The binder covers a patch of its target where a short, largely nonpolar helix and a pair of phenylalanines lie among loops and charged side chains. The target is a DUF952 domain-containing protein from Endogonaceae, possibly a single domain of it, and the binder is a helical miniprotein of 93 residues. All structures and outcomes here are computed, and none is measured.

Target sequence: MPEPVPSPAHLFKIILPSPQLLKSSPGTVFPPAPLDVASGYIHFSTAAQTPVTAERFFADSSEIWVLKVRYAGEVKDKTRWEGVVHKEDGNAGIEYFPHVYGDFRMKDVSDVAKLTKNAQNVWVFPDGWLE

Starting binder: NELEKEMKKLLDKVLSRDFSDEIKKVFRKLKKKVAELLREDKEEQAMYAFDRYAQELQNLAEEKEGEDDSDEYDEAISLLFSIIKEFVRLMRQ

Here is the predicted structure of the unmutated complex.
């Protein structure tokens, strides 16, 4: 499905711990990953997509940080909801991801969750934090 | 799968270089994950694997800043960026 209805309040980006990033000024442009540069847009996830992405691609990490980015103003204006074809159990499907065509700044980050896995090796998000 | 074969070829070239075991371990994990995803035709998801392991390599490079072997980490990052650019180019053909 394209952009969710109602529009999400936030987009999410999973990173490995980066203490230097959290010390940067509010006006600092978030440094795009090499993949973001090569793609021409910054890869974000919805609240629903974030736990799946963490489990699928960060399973071998001991700690991750999740940036909560306000989906408003320039960030919202630069967002395209683009379909990504994937196959699960032999079936093809299209999942829509928010791609931000341009920069965002640390002031756009409303919160950061620093996560470790529970005893069952699952990433645990604070209650009500993924919204 | 032609994209899988090409990506494995490029990653194998890095693994054949005289890099430290720490660097090679990152590229082996990346190769395994990317090969798995591309075998399943999950091209966009393979992009996330590249992103995940690029972050790991950058963090390692940051830890090695100012050490005698810090230059090899910069070189490895440059090679990974080149592979990522080629992956995106081929994915879009």
């Amino acid at each position: 499905m394209p952009e969710p209805v109602p529009s999400p309040a936030h987009l999410f980006k999973i990173i490995l711990p980066s203490p230097q990033l959290l010390k940067s000024s509010p006006g600092t442009v978030f440094p795009p990953a090499p993949l973001d540069v090569a793609s021409g847009y910054i890869h974000f996830s919805t609240a629903a997509q974030t736990p799946v992405t963490a489990e699928r691609f960060f399973a071998d990490s001991s700690e991750i940080w999740v940036l909560k980015v306000r989906y408003a103003g320039e960030v919202k204006d630069k967002t395209r909801w683009e379909g990504v074809v994937h196959k699960e159990d032999g079936n093809a499907g299209i999942e829509y991801f928010p791609h931000v065509y341009g920069d965002f700044r640390m002031k756009d980050v409303s919160d950061v969750a620093k996560l470790t896995k529970n005893a069952q090796n699952v990433w645990v998000f604070p209650d009500g934090w993924l919204e | 799968n032609e994209l899988e074969k090409e990506m494995k070829k490029l990653l194998d070239k890095v693994l054949s270089r005289d890099f430290s075991d720490e660097i090679k371990k990152v590229f082996r994990k990346l190769k395994k994950k990317v090969a798995e995803l591309l075998r399943e035709d999950k091209e966009e998801q393979a992009m996330y694997a590249f992103d995940r392991y690029a972050q790991e390599l950058q963090n390692l490079a940051e830890e090695k800043e100012g050490e005698d072997d810090s230059d090899e980490y910069d070189e490895a990052i440059s090679l990974l960026f080149s592979i990522i650019k080629e992956f995106v180019r081929l994915m879009r053909q």

Each candidate makes one or two replacements in the parent, the best binder so far, and is compared with it.

## Candidate 1: S70->E

The binder's S70, in helix 4, has no lasting contact with the target. With glutamate there, the candidate comes out ahead in the prediction and becomes the parent. E70 makes no lasting contact either, so the interface does not explain the gain. Glutamate's greater liking for helices may contribute.

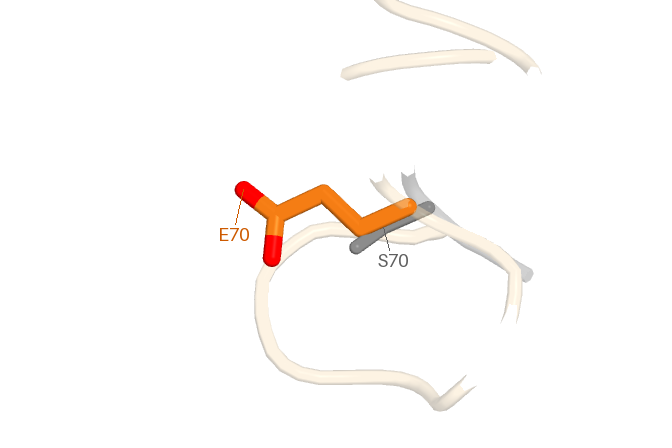
S70->E, with no target residue near enough to draw; close-ups show the old side chain in gray, the new in orange and target residues in blue. Throughout, dashed lines are the polar contacts of just the one model drawn; the text goes by what most predictions agree on, which may be fewer bonds.

## Candidate 2: R52->N

R52, in binder helix 3, lies against the target's F57 and F58, forms a salt bridge with D60, and hydrogen-bonds to S61 and the F57 backbone. Asparagine is computed to be favorable and is carried forward.

N52 keeps the backbone bond and the F58 contact, and the pose shifts. The binder's K33 now pairs with target D60, its E44 trades V84 for F57, and its Y48 reaches L35, while its Y53 loses D60 and its Q55 loses I15. A shorter side chain may let the helix settle better while preserving the backbone bond.

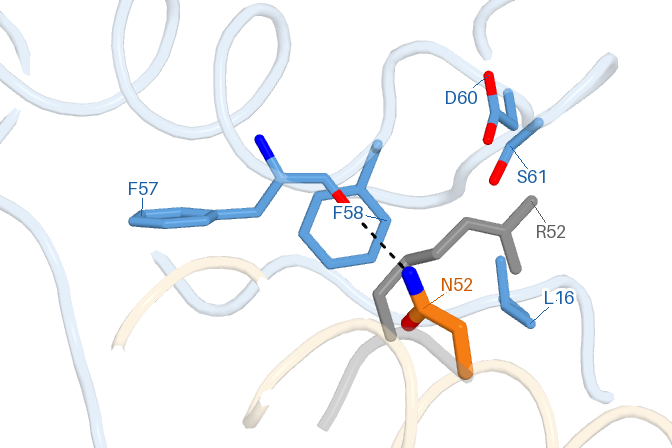
R52->N beside target L16, F57, F58, D60 and S61.

## Candidate 3: Y48->W

The binder's Y48, in helix 3, rests among target L35, F57 and F58. Tryptophan is predicted to be tolerated, with no advantage, so the parent stays. The larger ring keeps those neighbors and adds target H43, suggesting that this nonpolar site accommodates either aromatic.

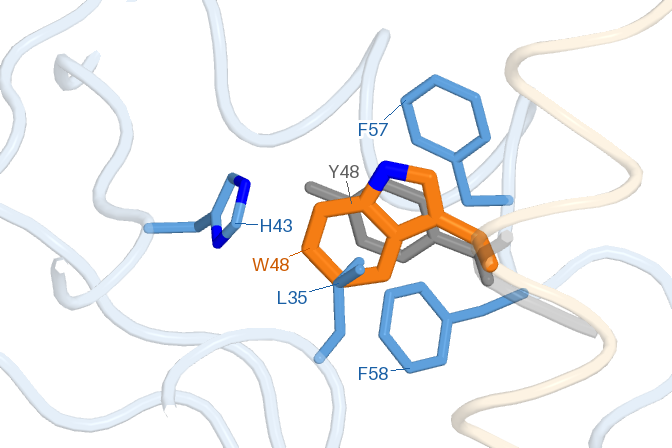
Y48->W among target L35, H43, F57 and F58.

## Candidate 4: M47->E + F81->M

M47 in binder helix 3 touches target L35, and F81 in helix 4 touches target P34. The pair of replacements is favored by the calculation, and both enter the parent.

E47 still meets L35, while M81 spans P34 and V37. The binder's Q55 also gains target P34, and its K85 gains A38. Flexible methionine may follow the target's helix better than a rigid ring, but neither replacement is tested alone, so the credit cannot be divided.

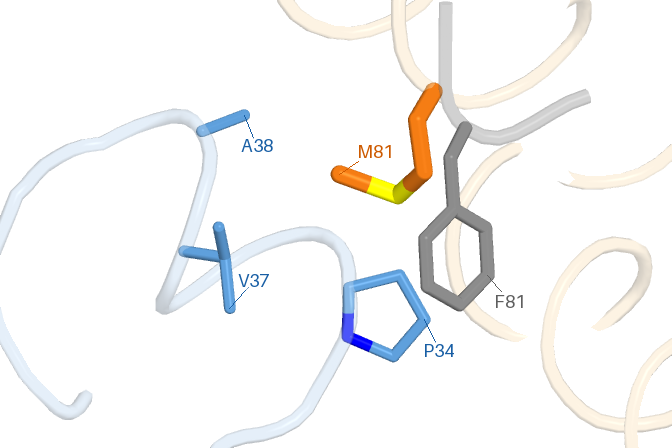
F81->M near target P34, V37 and A38.

## Candidate 5: Y48->W + D51->S

The binder's Y48 contacts target L35, F57 and F58, and D51, a turn along helix 3, touches L35 and hydrogen-bonds to its backbone. Together the replacements are predicted to stabilize the complex, and both are kept.

W48 again adds target H43, and S51 preserves aspartate's contacts. Since tryptophan alone made no difference in an earlier parent, serine is the likelier contributor, though the two may cooperate. It plausibly supplies the backbone bond without pressing a charge against a leucine.

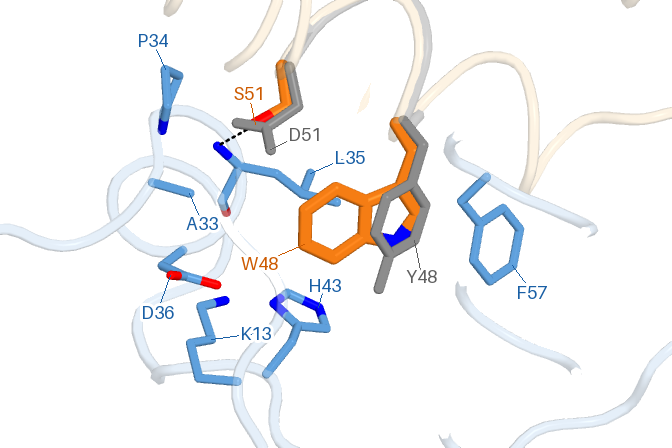
Y48->W + D51->S with nearby target residues, including P34, L35, H43 and F57.

## Candidate 6: Q45->H

Q45, in binder helix 3, leans on target F57. Histidine leaves the prediction essentially unchanged and is not kept. H45 retains F57 and reaches target R56 and E88, hydrogen-bonding to E88 and the R56 backbone, while the binder's N52 loses target L16. The new bonds may merely replace bonds to water.

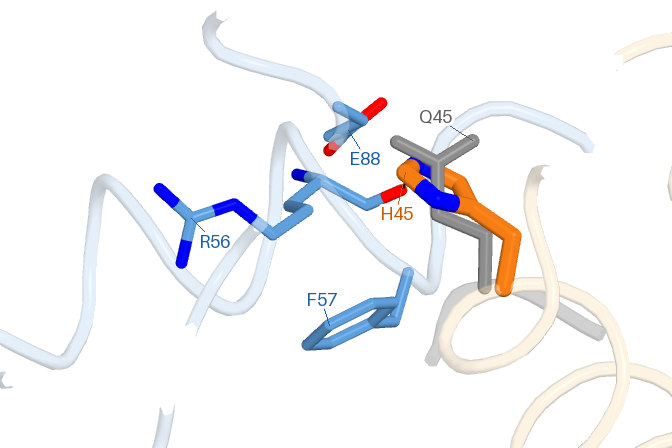
Q45->H beside target R56, F57 and E88.

## Candidate 7: Q58->I + E62->I

Further along binder helix 3, Q58 only grazes target P34, and E62 has no persistent partner. The candidate comes out level with the parent, which stands. I58 still just brushes P34, and I62 meets target Q20. Both probably sit too far out to bury much nonpolar surface.

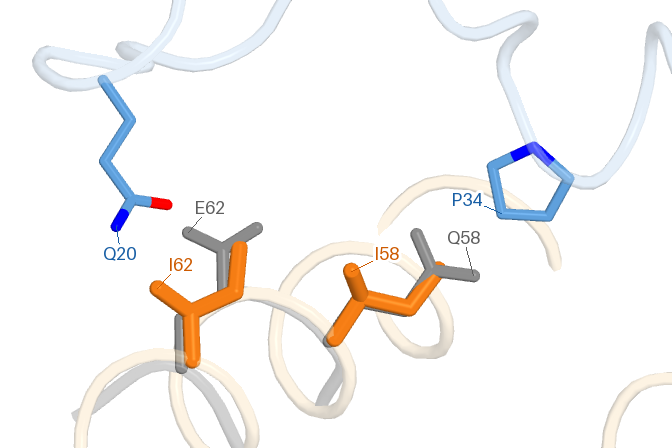
Q58->I + E62->I with target P34 and Q20.

## Candidate 8: A54->I

A54, in binder helix 3, sits against target P34. The calculation neither favors nor disfavors isoleucine, so alanine remains. I54 touches the same proline, and the binder's I84 gains contact with target P34 and L35. There appears to be room for more bulk, but no reward for it.

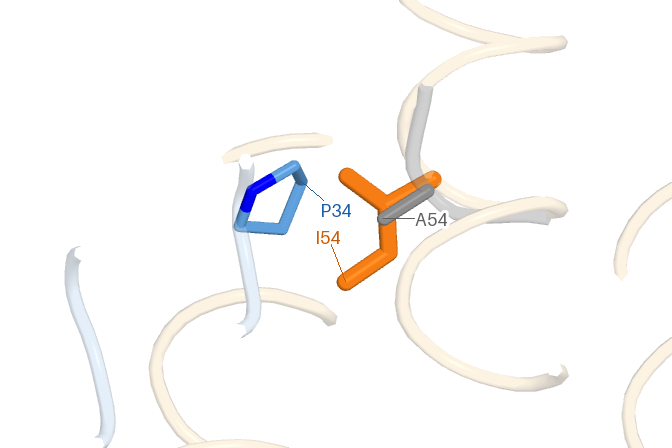
A54->I against target P34.

## Candidate 9: I84->L

From binder helix 4, I84 makes only glancing contact with target P34, L35 and A38. Leucine is computed to be neutral and is not adopted. It lies more fully against the same residues, so closer contact here does not appear sufficient for a gain.

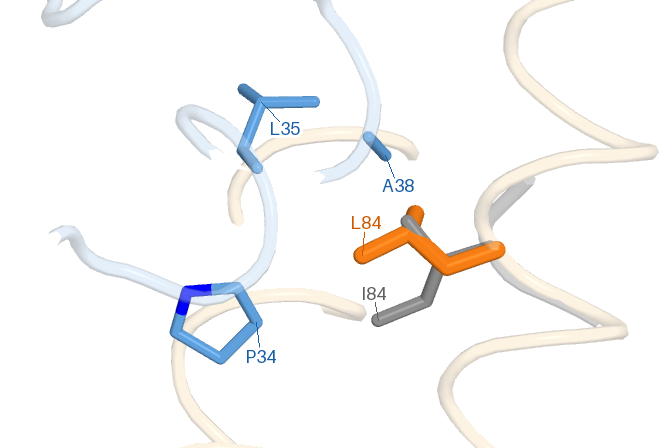
I84->L facing target P34, L35 and A38.

## Candidate 10: E40->Q + W48->Y

E40, in binder helix 2, does not consistently reach the target, whereas W48 contacts target L35, H43, F57 and F58. The prediction hardly moves, and the parent is retained. Q40 finds no partner, and Y48 gives up only H43, which fits the idea that either ring serves.

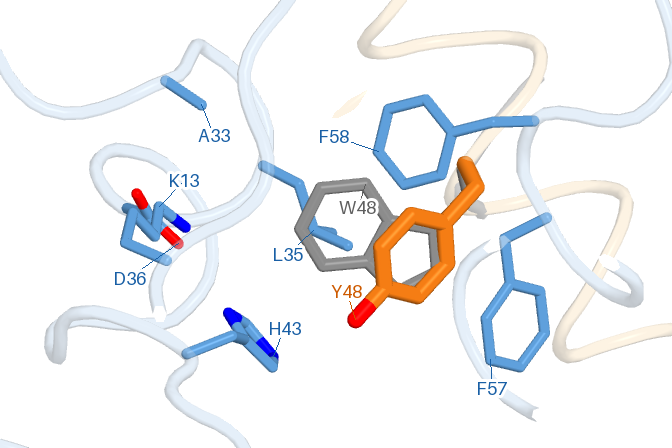
W48->Y with nearby target residues, including L35, H43, F57 and F58.

## Candidate 11: L3->I

The binder's L3 is in helix 1, with no regular target contact. Isoleucine is predicted to be tolerated without benefit and is left out. I3 also stays off the target, as expected of so conservative a swap, although the binder's E44 picks up a contact with target H86.

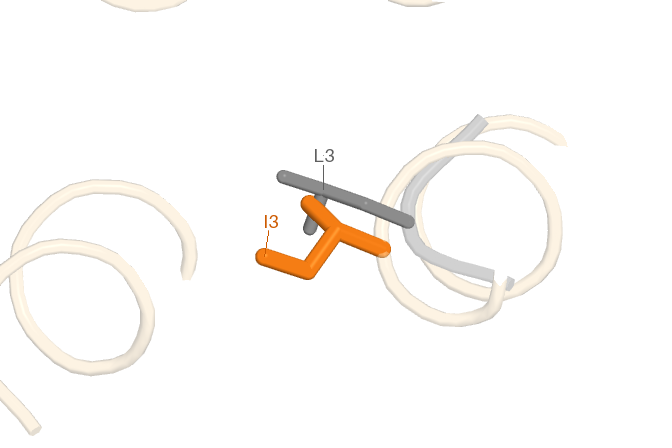
L3->I, with no target residue close enough to draw.

## Candidate 12: Q45->H + I84->L

In the parent, Q45 touches target F57, and I84 skims target P34, L35 and A38. Combined, the replacements come out neither ahead nor behind in the prediction, and neither is kept. H45 repeats its bonds to target E88 and the R56 backbone, and L84 rests on P34 and A38. There is no sign that they reinforce each other.

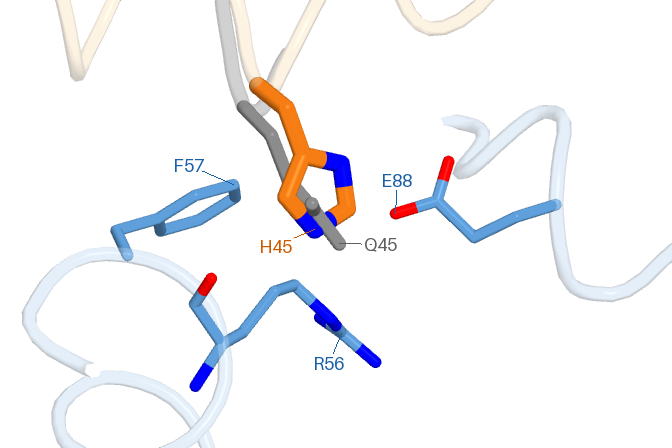
Q45->H near target R56, F57 and E88.

## Candidate 13: D41->N + W48->Y

D41, in the loop before binder helix 3, has no stable target partner, while W48 sits among target L35, H43, F57 and F58. The computed result is much like the parent's, so the parent stays. N41 remains unengaged, Y48 loses H43, and the binder's E43 loses its salt bridge to target K87. Neither lost contact seems essential.

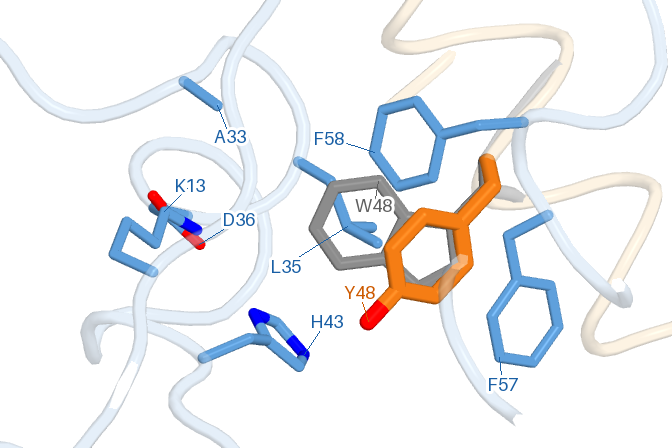
W48->Y with surrounding target residues, including L35, H43, F57 and F58.

## Candidate 14: E62->I

The binder's E62, in helix 3, holds no lasting contact with the target. On its own, isoleucine makes no real difference to the calculation and is dropped. I62 only brushes target Q20, and the binder's E44 gains a contact with H86. Position 62 again looks peripheral.

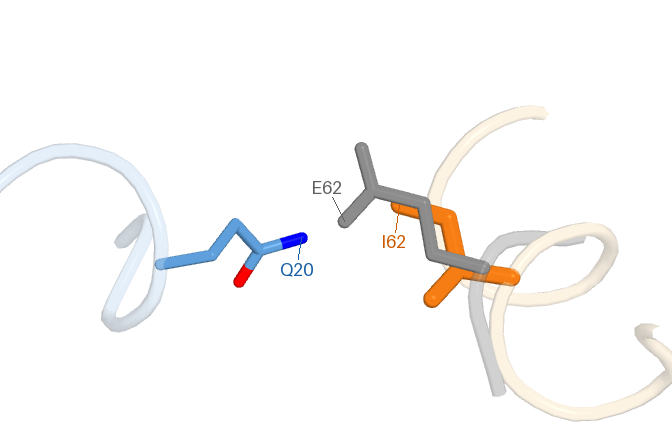
E62->I near target Q20.

## Candidate 15: E44->L

E44, early in binder helix 3, forms a salt bridge with target R56, hydrogen-bonds to H86 and touches F57. Leucine is predicted to be tolerated but no better, so glutamate stays. L44 lies against target F57 and V84, and this nonpolar contact may offset the lost polar bonds.

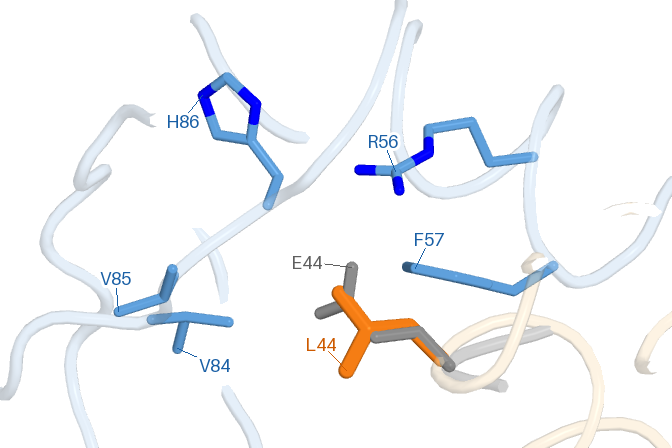
E44->L among target R56, F57, V84, V85 and H86.

## Candidate 16: E44->D + R92->A

The binder's E44 engages target R56, F57 and H86, and R92, at the end of helix 4, touches target S39 and hydrogen-bonds to its backbone. This candidate is computed to be about even with the parent and is not carried forward. D44 keeps R56 and F57 but loses H86, and A92 no longer holds S39. These outlying hydrogen bonds probably contribute little.

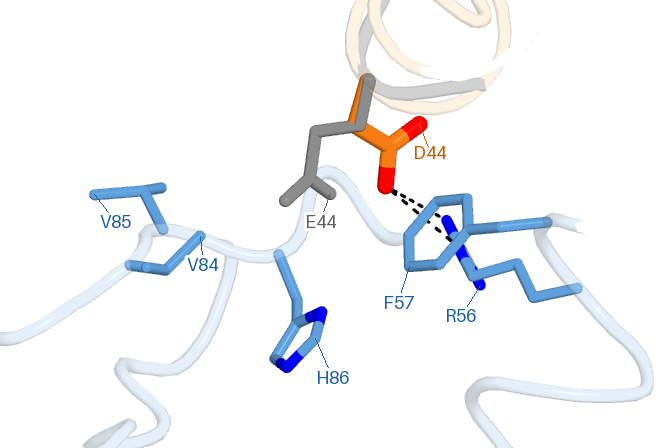
E44->D among target R56, F57, V84, V85 and H86.

## Candidate 17: S51->I

S51, in binder helix 3, nestles against target L35 and hydrogen-bonds to its backbone. Isoleucine is predicted to be severely damaging, and serine stays. The calculation can no longer place the binder reliably, so no new contacts can be described. Unlike serine or aspartate, isoleucine has no side-chain group to make the bond, and its branched bulk probably crowds the target's backbone.

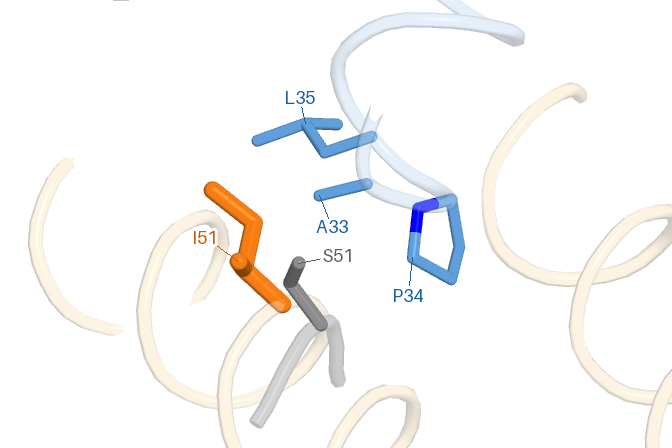
S51->I with target A33, P34 and L35.

## What this target wants

The best design is candidate 5, carrying S70->E + R52->N + M47->E + F81->M + Y48->W + D51->S. It comes out far ahead of the start in the prediction, with a confidently modelled interface.

Final binder: NELEKEMKKLLDKVLSRDFSDEIKKVFRKLKKKVAELLREDKEEQAEWAFSNYAQELQNLAEEKEGEDDEDEYDEAISLLMSIIKEFVRLMRQ

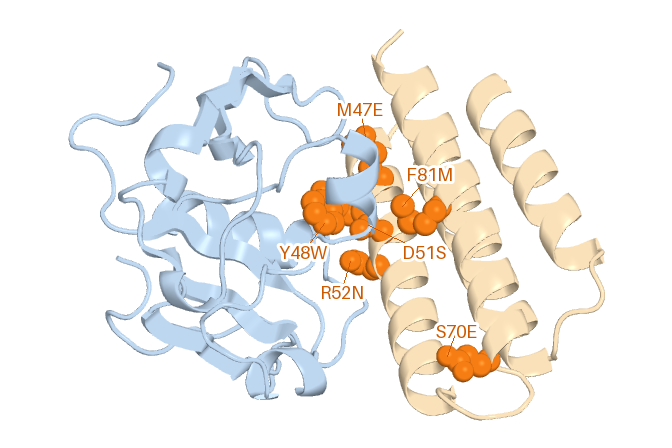
The final complex, with the target pale blue, the binder pale orange and side chains that differ from the start as orange spheres.

The predictions favor a binder whose helix 3 carries the interface. Position 51 suits a small polar side chain that bonds to the backbone of target L35, and position 52 prefers asparagine to arginine at the backbone of target F57. Position 48 takes either tyrosine or tryptophan among target L35, F57 and F58. The binder's A54 and M81 cover target P34, with M81 also reaching V37, though methionine is favored only as a pair with E47. The binder's E70 is favored without touching the target.

Around this center, the binder's K33, E43 and E44 pair with target D60, K87 and R56, but the last two bridges appear dispensable. Extra hydrogen bonds at binder position 45, leucine at 44 or 84, and isoleucine at 54, 58 or 62 bring no predicted gain. The clearest thing to avoid is a bulky, branched, nonpolar side chain at position 51, even though it faces a leucine.